The starting design is a nanobody (VHH) modelled against V-type ATP synthase subunit F from Bacillota.

Target sequence: MPKYKIAVIGDKDSILGFKTIGVDTYPVTSSEEALAVLKKLAASDCGVIFLTEELAGELEDVVNELNKRFLPAVVLIPNSKGTLGIGIDQIKKNVEKAIGADILFRKEG

Starting design: QLQLVESGGGLVQAGGSMRLSCAASRNIRYPTMGWHRQAPGKQRELVAKIFLGLPNYADSVKGRFTISRDNTKNTVYLQMNSLKVEDTAVYYCAAVAFSDAYLYWGQGTQVTVSS

Here is the predicted structure of the unmutated complex.
Amino acid sequence: MPKYKIAVIGDKDSILGFKTIGVDTYPVTSSEEALAVLKKLAASDCGVIFLTEELAGELEDVVNELNKRFLPAVVLIPNSKGTLGIGIDQIKKNVEKAIGADILFRKEG
Amino acid sequence: QLQLVESGGGLVQAGGSMRLSCAASRNIRYPTMGWHRQAPGKQRELVAKIFLGLPNYADSVKGRFTISRDNTKNTVYLQMNSLKVEDTAVYYCAAVAFSDAYLYWGQGTQVTVSS
């Protein structure tokens, strides 16, 4: 059975730290690359796709269409370039806590 | 087995408010929970979903409905304000656990909005 997967699409510097907590990272340099990754992940069993805000501006219609489905949830996140990355760090911590708690109750099925 | 139990539905006048609740029976983490609805003769549609406190809404309910959750009880809520006759439907709770990507459903609760 496929596992609930969490992915992040964005510039390398903003997303680098997600790898250590079991999030699939997809560094991209343009909205065109981000669109290609979004389409690939939408065809998979991905549960959540994080997308940095600056890439989302040209992809609003695609993001809205994907979010009409229960999965994946496409969630916009701030990048780290304008601040200390506090918003991204908080999301990373919340995901890490959720993954950790699930391990305690997990059953191999 | 995962069981989802909805409550809070019923009859309400247009312009009124109603709050739905859904509790998941297994004490595990649910990264995504949400609500769908199905009106007579229509396909089931997503109303709102929430991933670890981060919500998304259908366009038709934005600004009127609020999804929230209580992680300590594995309970998700849907606050429905400014209700319209068009909101009349059976509302179904949905959830996914980290262990798999399968969508689990509740049995549904009827919401009827009268003019």

All structures and binding effects are computed, so experiments might show otherwise. Numbering is sequential along each chain and follows no antibody scheme.

Target Phe70 is surrounded by binder Thr32 in CDR1, His36 and Leu46 in the framework, and Ala94, Val96 and Leu103 in CDR3. In CDR2, Lys49 hydrogen-bonds to target Asn67 and the backbone of the following loop, while binder Phe51, Leu52 and Leu54 meet largely nonpolar strand and helix residues. CDR1 and CDR3 also reach the target's N-terminus and its helical surface around Ala98.

## Candidate 1

Provided N56V is present, the binder's hold on the target is predicted to loosen sharply. Asn56 in CDR2 only grazes target Asn67 and Val74, and these light contacts do not explain why the valine variant cannot be placed reliably. The starting sequence remains the working design.

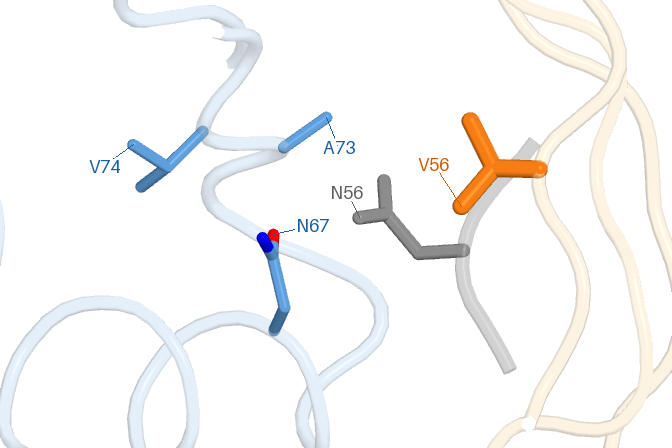
N56V beside target Asn67, Ala73 and Val74, with the old side chain gray, the new one orange and target residues blue. Here and below, any dashes link polar atoms that lie close in one sampled model; only those that persist from model to model count as bonds in the text.

## Candidate 2

Once Y102L is introduced, the binder is expected to bind more loosely. Tyr102 in CDR3 rests against target Met1, whereas the variant has no dependable placement. Leucine may be a poor substitute for an aromatic ring beside methionine. The mutation is dropped.

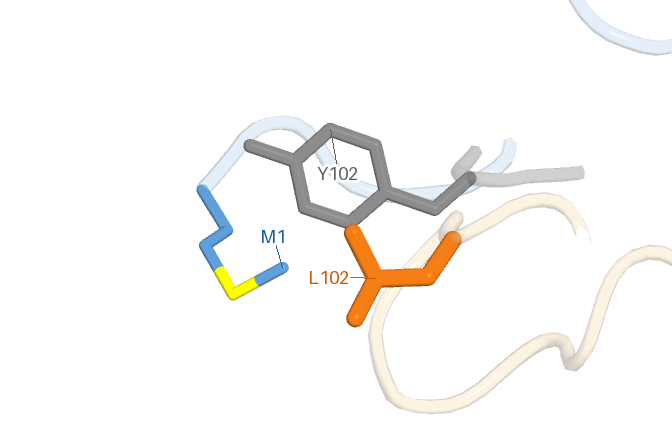
Y102L overlaid on the earlier design's pose, near target Met1.

## Candidate 3

Compared with the working design, the binder carrying R29I, F98L and Y102P shows a loss of predicted affinity. Originally, binder Arg29 meets target Ala98 and Ala101, binder Phe98 bridges target Tyr4 and the helix, and binder Tyr102 touches target Met1. The new arrangement is uncertain, no single mutation can be blamed, and none is kept.

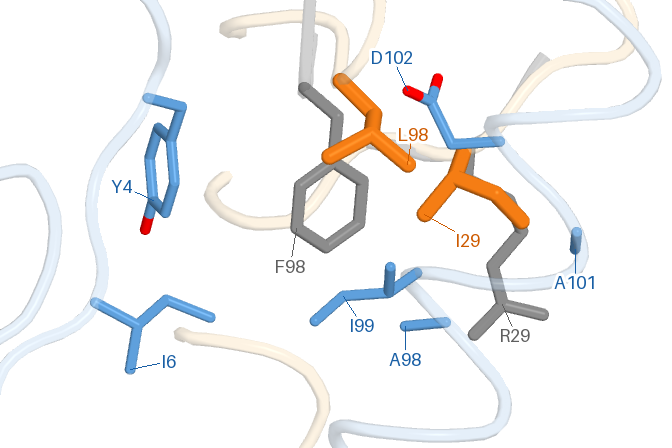
F98L and R29I overlaid on the earlier pose, near target Tyr4, Ala98, Ala101 and Asp102.

## Candidate 4

T32I is evaluated for its effect on binding, and the prediction is neutral. Binder Thr32 hydrogen-bonds to target Tyr4 and contacts Phe70 and Leu71. Isoleucine retains only Phe70, while binder Leu52 gains target Asn94. The hydroxyl thus appears dispensable, but the working design stays unchanged.

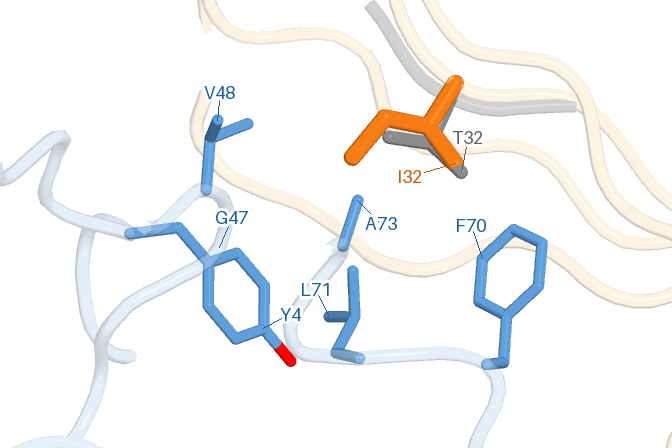
T32I among target Tyr4, Phe70 and Leu71.

## Candidate 5

Provided T32L, V96A and A101G are present, the binder's hold is predicted to tighten. Binder Leu32 gives up the hydrogen bond to target Tyr4 but keeps Phe70 and Leu71. Binder Val96 contacts all three, whereas alanine only brushes Phe70. At binder position 101, a backbone hydrogen bond switches from target Pro2 to Tyr4, and binder Phe98 gains one to target Asp102.

Smaller side chains may let CDR3 settle differently while leucine covers the nonpolar loop residues, although the contributions are not separated. All three mutations enter the working design.

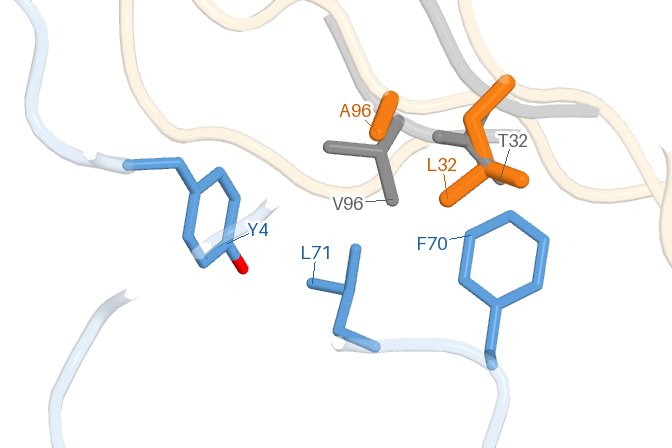
T32L and V96A beside target Tyr4, Phe70 and Leu71.

## Candidate 6

Once G101R is introduced, the binder is expected to bind far more loosely. Gly101 in CDR3 makes a backbone hydrogen bond to target Tyr4, and the arginine variant finds no convincing orientation. A long, charged side chain may hinder this close approach. Glycine stays.

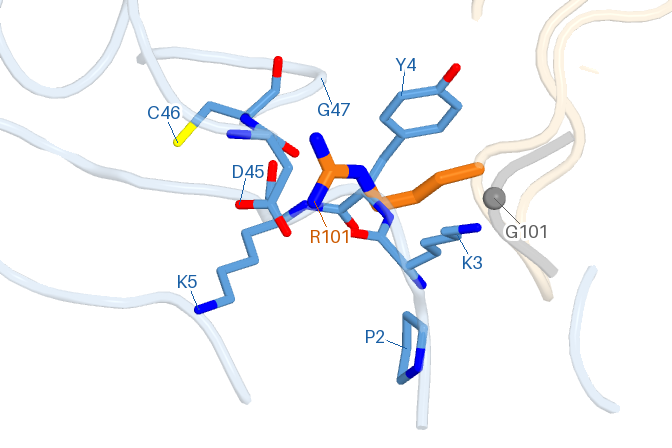
G101R overlaid on the earlier pose, near target Lys3, Tyr4 and Lys5.

## Candidate 7

Relative to the working design, the binder carrying L32E, F51V and L54I shows a large loss of predicted affinity. Beforehand, binder Leu32 covers target Phe70 and Leu71, while binder Phe51 and Leu54 together cover target Val48, Phe50, Ala73 and Val75. The variant's position is unresolved and it is discarded. Charge beside nonpolar residues, or poorer packing by β-branched side chains, could be responsible.

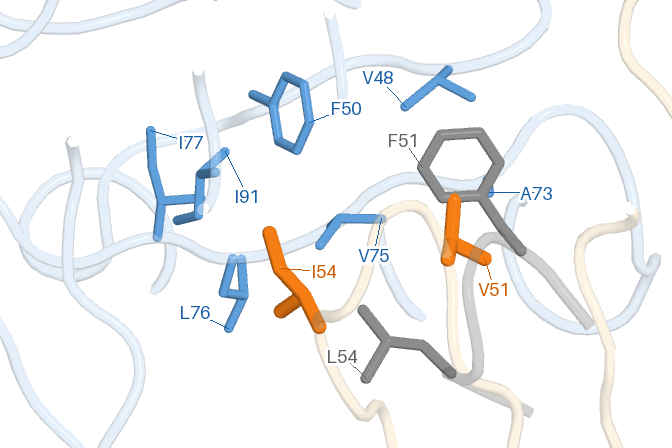
F51V and L54I near target Val48, Phe50, Val75 and Ile91.

## Candidate 8

K49T is assessed for its effect on binding, and the prediction is strongly unfavorable. Binder Lys49 hydrogen-bonds to target Asn67 and the backbone of Arg69, Phe70 and Pro72. No reliable complex emerges with threonine, which is probably too short to replace an ammonium group reaching several acceptors. Lysine is retained.

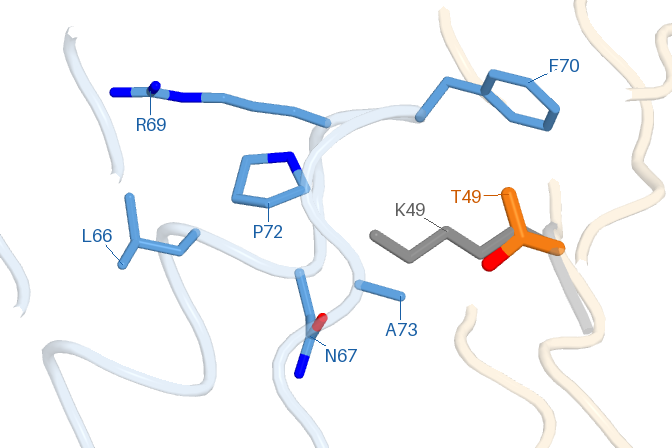
K49T overlaid on the earlier pose, beside target Asn67, Arg69, Phe70 and Pro72.

## Candidate 9

With L32M, K49A and F51Y present, the binder's hold is predicted to loosen greatly. The original residues engage the target's Phe70 loop and nearby strands, and the variant cannot be positioned with confidence. Given K49T, losing the lysine may be sufficient explanation, leaving the effects of methionine and tyrosine unknown. None is carried forward.

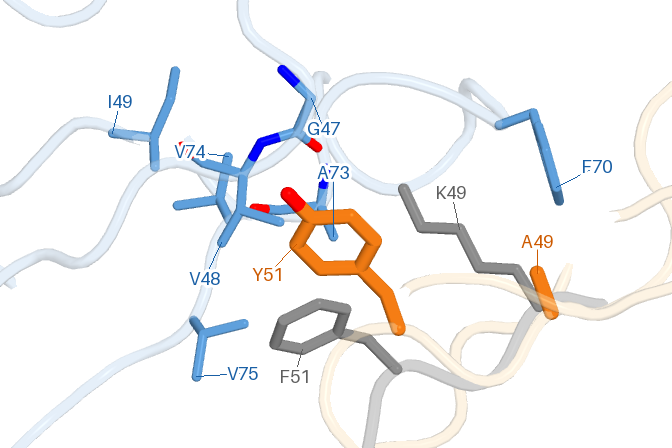
F51Y and K49A overlaid on the earlier pose, near target Val48, Phe70, Ala73 and Val75.

## Candidate 10

Once D100E is introduced, the binder is expected to bind more tightly. Both aspartate and glutamate at this CDR3 position lie against target Arg106. Elsewhere, binder Phe98 gains a backbone-to-backbone hydrogen bond with target Lys3, and binder Leu103 reaches target Tyr4. The extra methylene may let the loop adjust while keeping an acid near the arginine. D100E joins the working design.

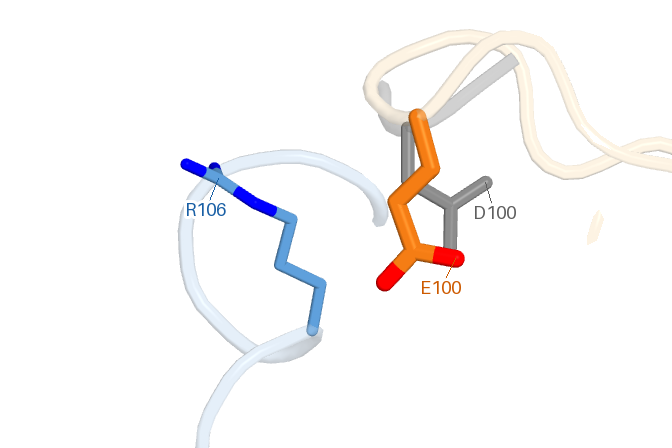
D100E beside target Arg106.

## Candidate 11

Compared with the working design, the binder carrying L103A shows a steep loss of predicted affinity. Leu103 in CDR3 spans target Tyr4 and Phe70, but alanine reaches only Phe70. Leucine's nonpolar bulk probably fills the space between these aromatic residues, and it is kept.

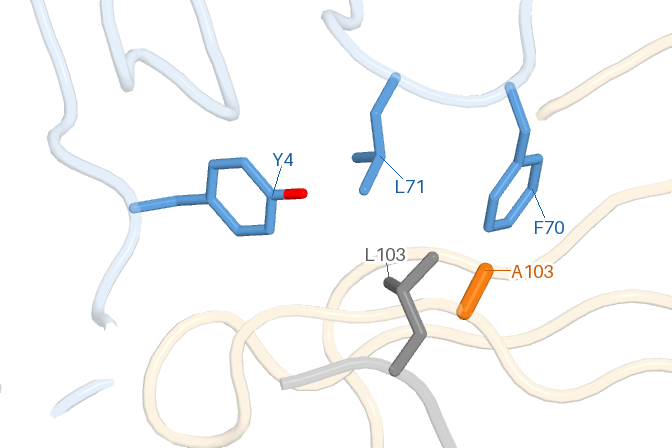
L103A near target Tyr4, Phe70 and Leu71.

## Candidate 12

L32I, M33V and Y102S are evaluated together, and the predicted effect on binding is unfavorable. Binder Ile32 keeps target Phe70 and Leu71 and adds Ala73, while binder positions 33 and 102 touch the target only lightly before and after. Binder Ala96 gains target Leu71, but binder Phe98 loses its backbone bond with target Lys3. That loss may outweigh the added packing. The set is dropped.

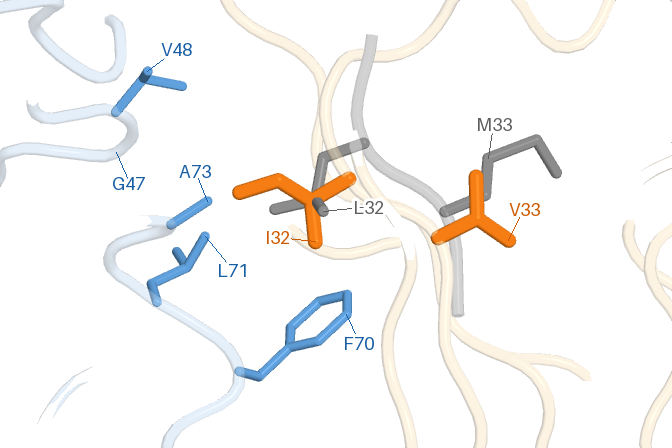
L32I and M33V near target Phe70, Leu71 and Ala73.

## Candidate 13

Provided A97H, F98I and G101W are present, the binder's hold is predicted to loosen. In CDR3, His97 newly reaches target Phe105, and Trp101 meets target Ile6, Gly47, Val48 and Leu71. However, Ile98 lacks phenylalanine's backbone pairing with target Lys3 and Tyr4, and binder Leu103 loses target Tyr4. Tryptophan seems to take over part of the phenylalanine's site at a cost to the loop's fit. The working design is unchanged.

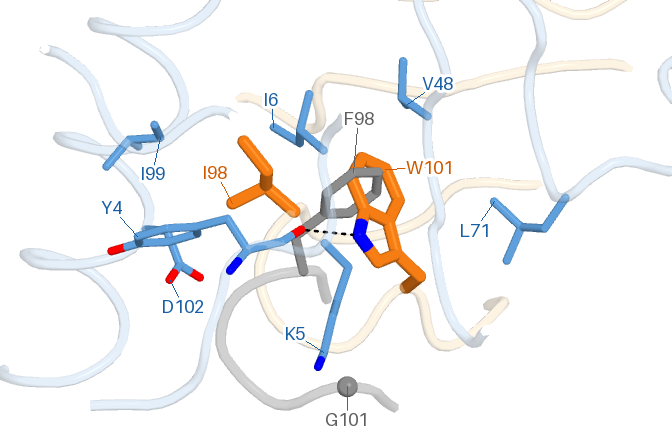
F98I and G101W among target Tyr4, Ile6, Val48, Leu71 and Asp102.

## Candidate 14

Once R26Q, M33W and E100W are introduced, the binder is expected to bind much more loosely. Binder Arg26 and Glu100 originally meet oppositely charged target residues, Glu108 and Arg106, while binder Met33 skims target Phe70. The variant has no trustworthy binding geometry and is set aside. Lost charge pairing and added bulk are both plausible causes.

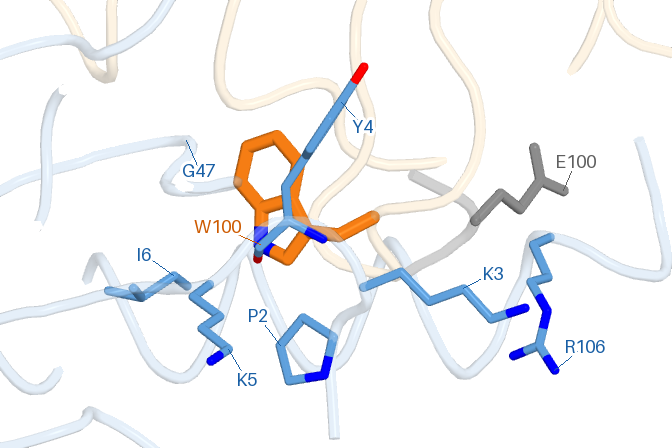
E100W overlaid on the earlier pose, near target Lys3, Tyr4 and Arg106.

## Candidate 15

Relative to the working design, the binder carrying N56V shows a gain in predicted affinity. Binder Asn56 now rests against target Asn67, as does its replacement. Binder Arg29, His36 and Leu46 gain target Phe105, Arg69 and Asn67, respectively, while binder Ile28, Leu32 and Phe51 lose target Phe105, Leu71 and Val75.

The same mutation is strongly unfavorable in candidate 1, so the intervening changes may seat the binder in a way that accommodates valine. N56V is carried forward.

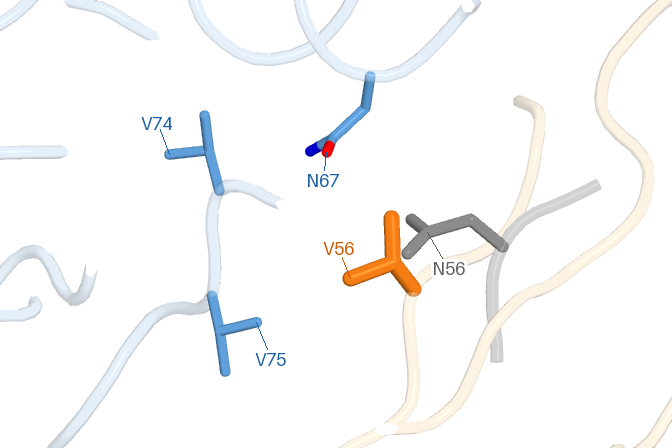
N56V beside target Asn67, Val74 and Val75.

## Candidate 16

L32Q, G34N and E100P are assessed together, and the predicted effect on binding is strongly unfavorable. Beforehand, binder Leu32 contacts target Phe70 and Ala73, while binder Gly34 and Glu100 make only glancing contacts. The variant's placement is uncertain. Polar amides may suit the Phe70 surface poorly, and proline may distort CDR3. None is retained.

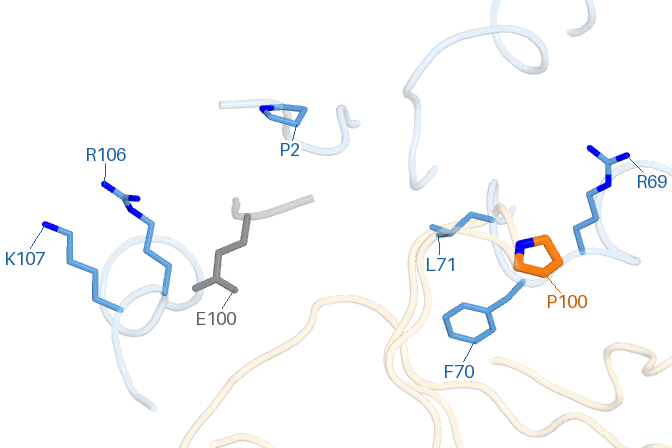
E100P overlaid on the earlier pose, with target Pro2, Phe70, Arg106 and Lys107.

## Candidate 17

With P31Y present, the binder's hold is predicted to loosen. Neither residue at this CDR1 position touches the target consistently. Binder Tyr30 gains target Lys97, Ala98 and Ala101, but binder Arg29 loses target Ala101 and Phe105, and binder His36 loses target Arg69. Proline probably acts by shaping the loop, and it stays.

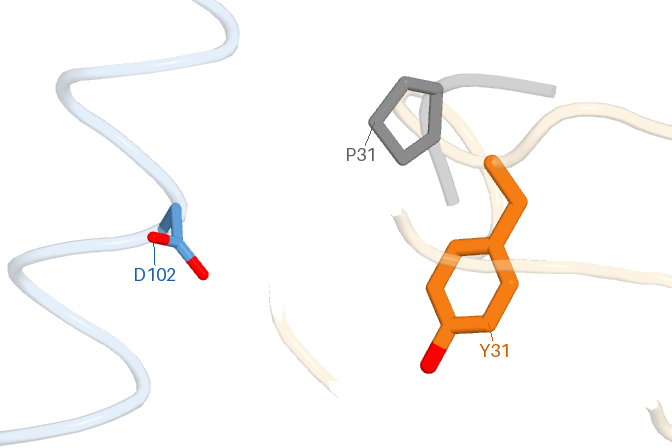
P31Y with target Asp102.

## Candidate 18

Once S99T is introduced, the binder is expected to bind about as before. Ser99 in CDR3 contacts target Asp102 and Arg106, with a backbone hydrogen bond to the former, whereas threonine keeps only Arg106. Binder Ala96 gains target Leu71, perhaps compensating, while binder Arg29 and Leu52 lose some helix packing. Serine is retained.

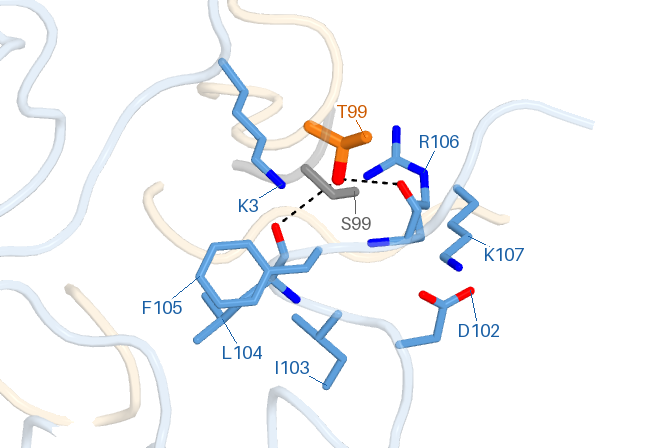
S99T near target Asp102, Phe105 and Arg106.

## Final design

The best design is candidate 15, which carries T32L, N56V, V96A, D100E and A101G. It is predicted to bind far better than the starting design, with a confidently modelled interface.

Final sequence: QLQLVESGGGLVQAGGSMRLSCAASRNIRYPLMGWHRQAPGKQRELVAKIFLGLPVYADSVKGRFTISRDNTKNTVYLQMNSLKVEDTAVYYCAAAAFSEGYLYWGQGTQVTVSS

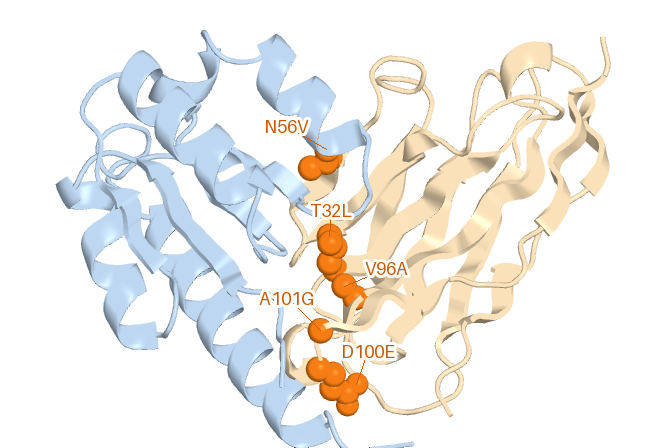
The final complex, with the target pale blue, the binder pale orange and side chains that differ from the start as orange spheres.

## What the target wants

The predictions favor a binder that surrounds target Phe70 with largely nonpolar side chains and hydrogen-bonds to the adjacent backbone. Single mutations give the clearest support to lysine at binder position 49, leucine at 103 and glycine at 101, the last lying against target Tyr4. Leu32 with a small Ala96, and aromatic Phe51 and Phe98 on the target's strands, are also favored, although that evidence comes from combined mutations.

At the binder's periphery, the predictions prefer glutamate to aspartate at 100, proline to tyrosine at 31 and tyrosine to leucine at 102. Valine at 56 is favored only after the other retained changes. They disfavor shortening Lys49 or Leu103 and placing bulk at 101, and, less certainly, putting charged or amide side chains at 32. Added contacts are not expected to help when they come at the expense of CDR3's backbone pairing with the target's N-terminal segment.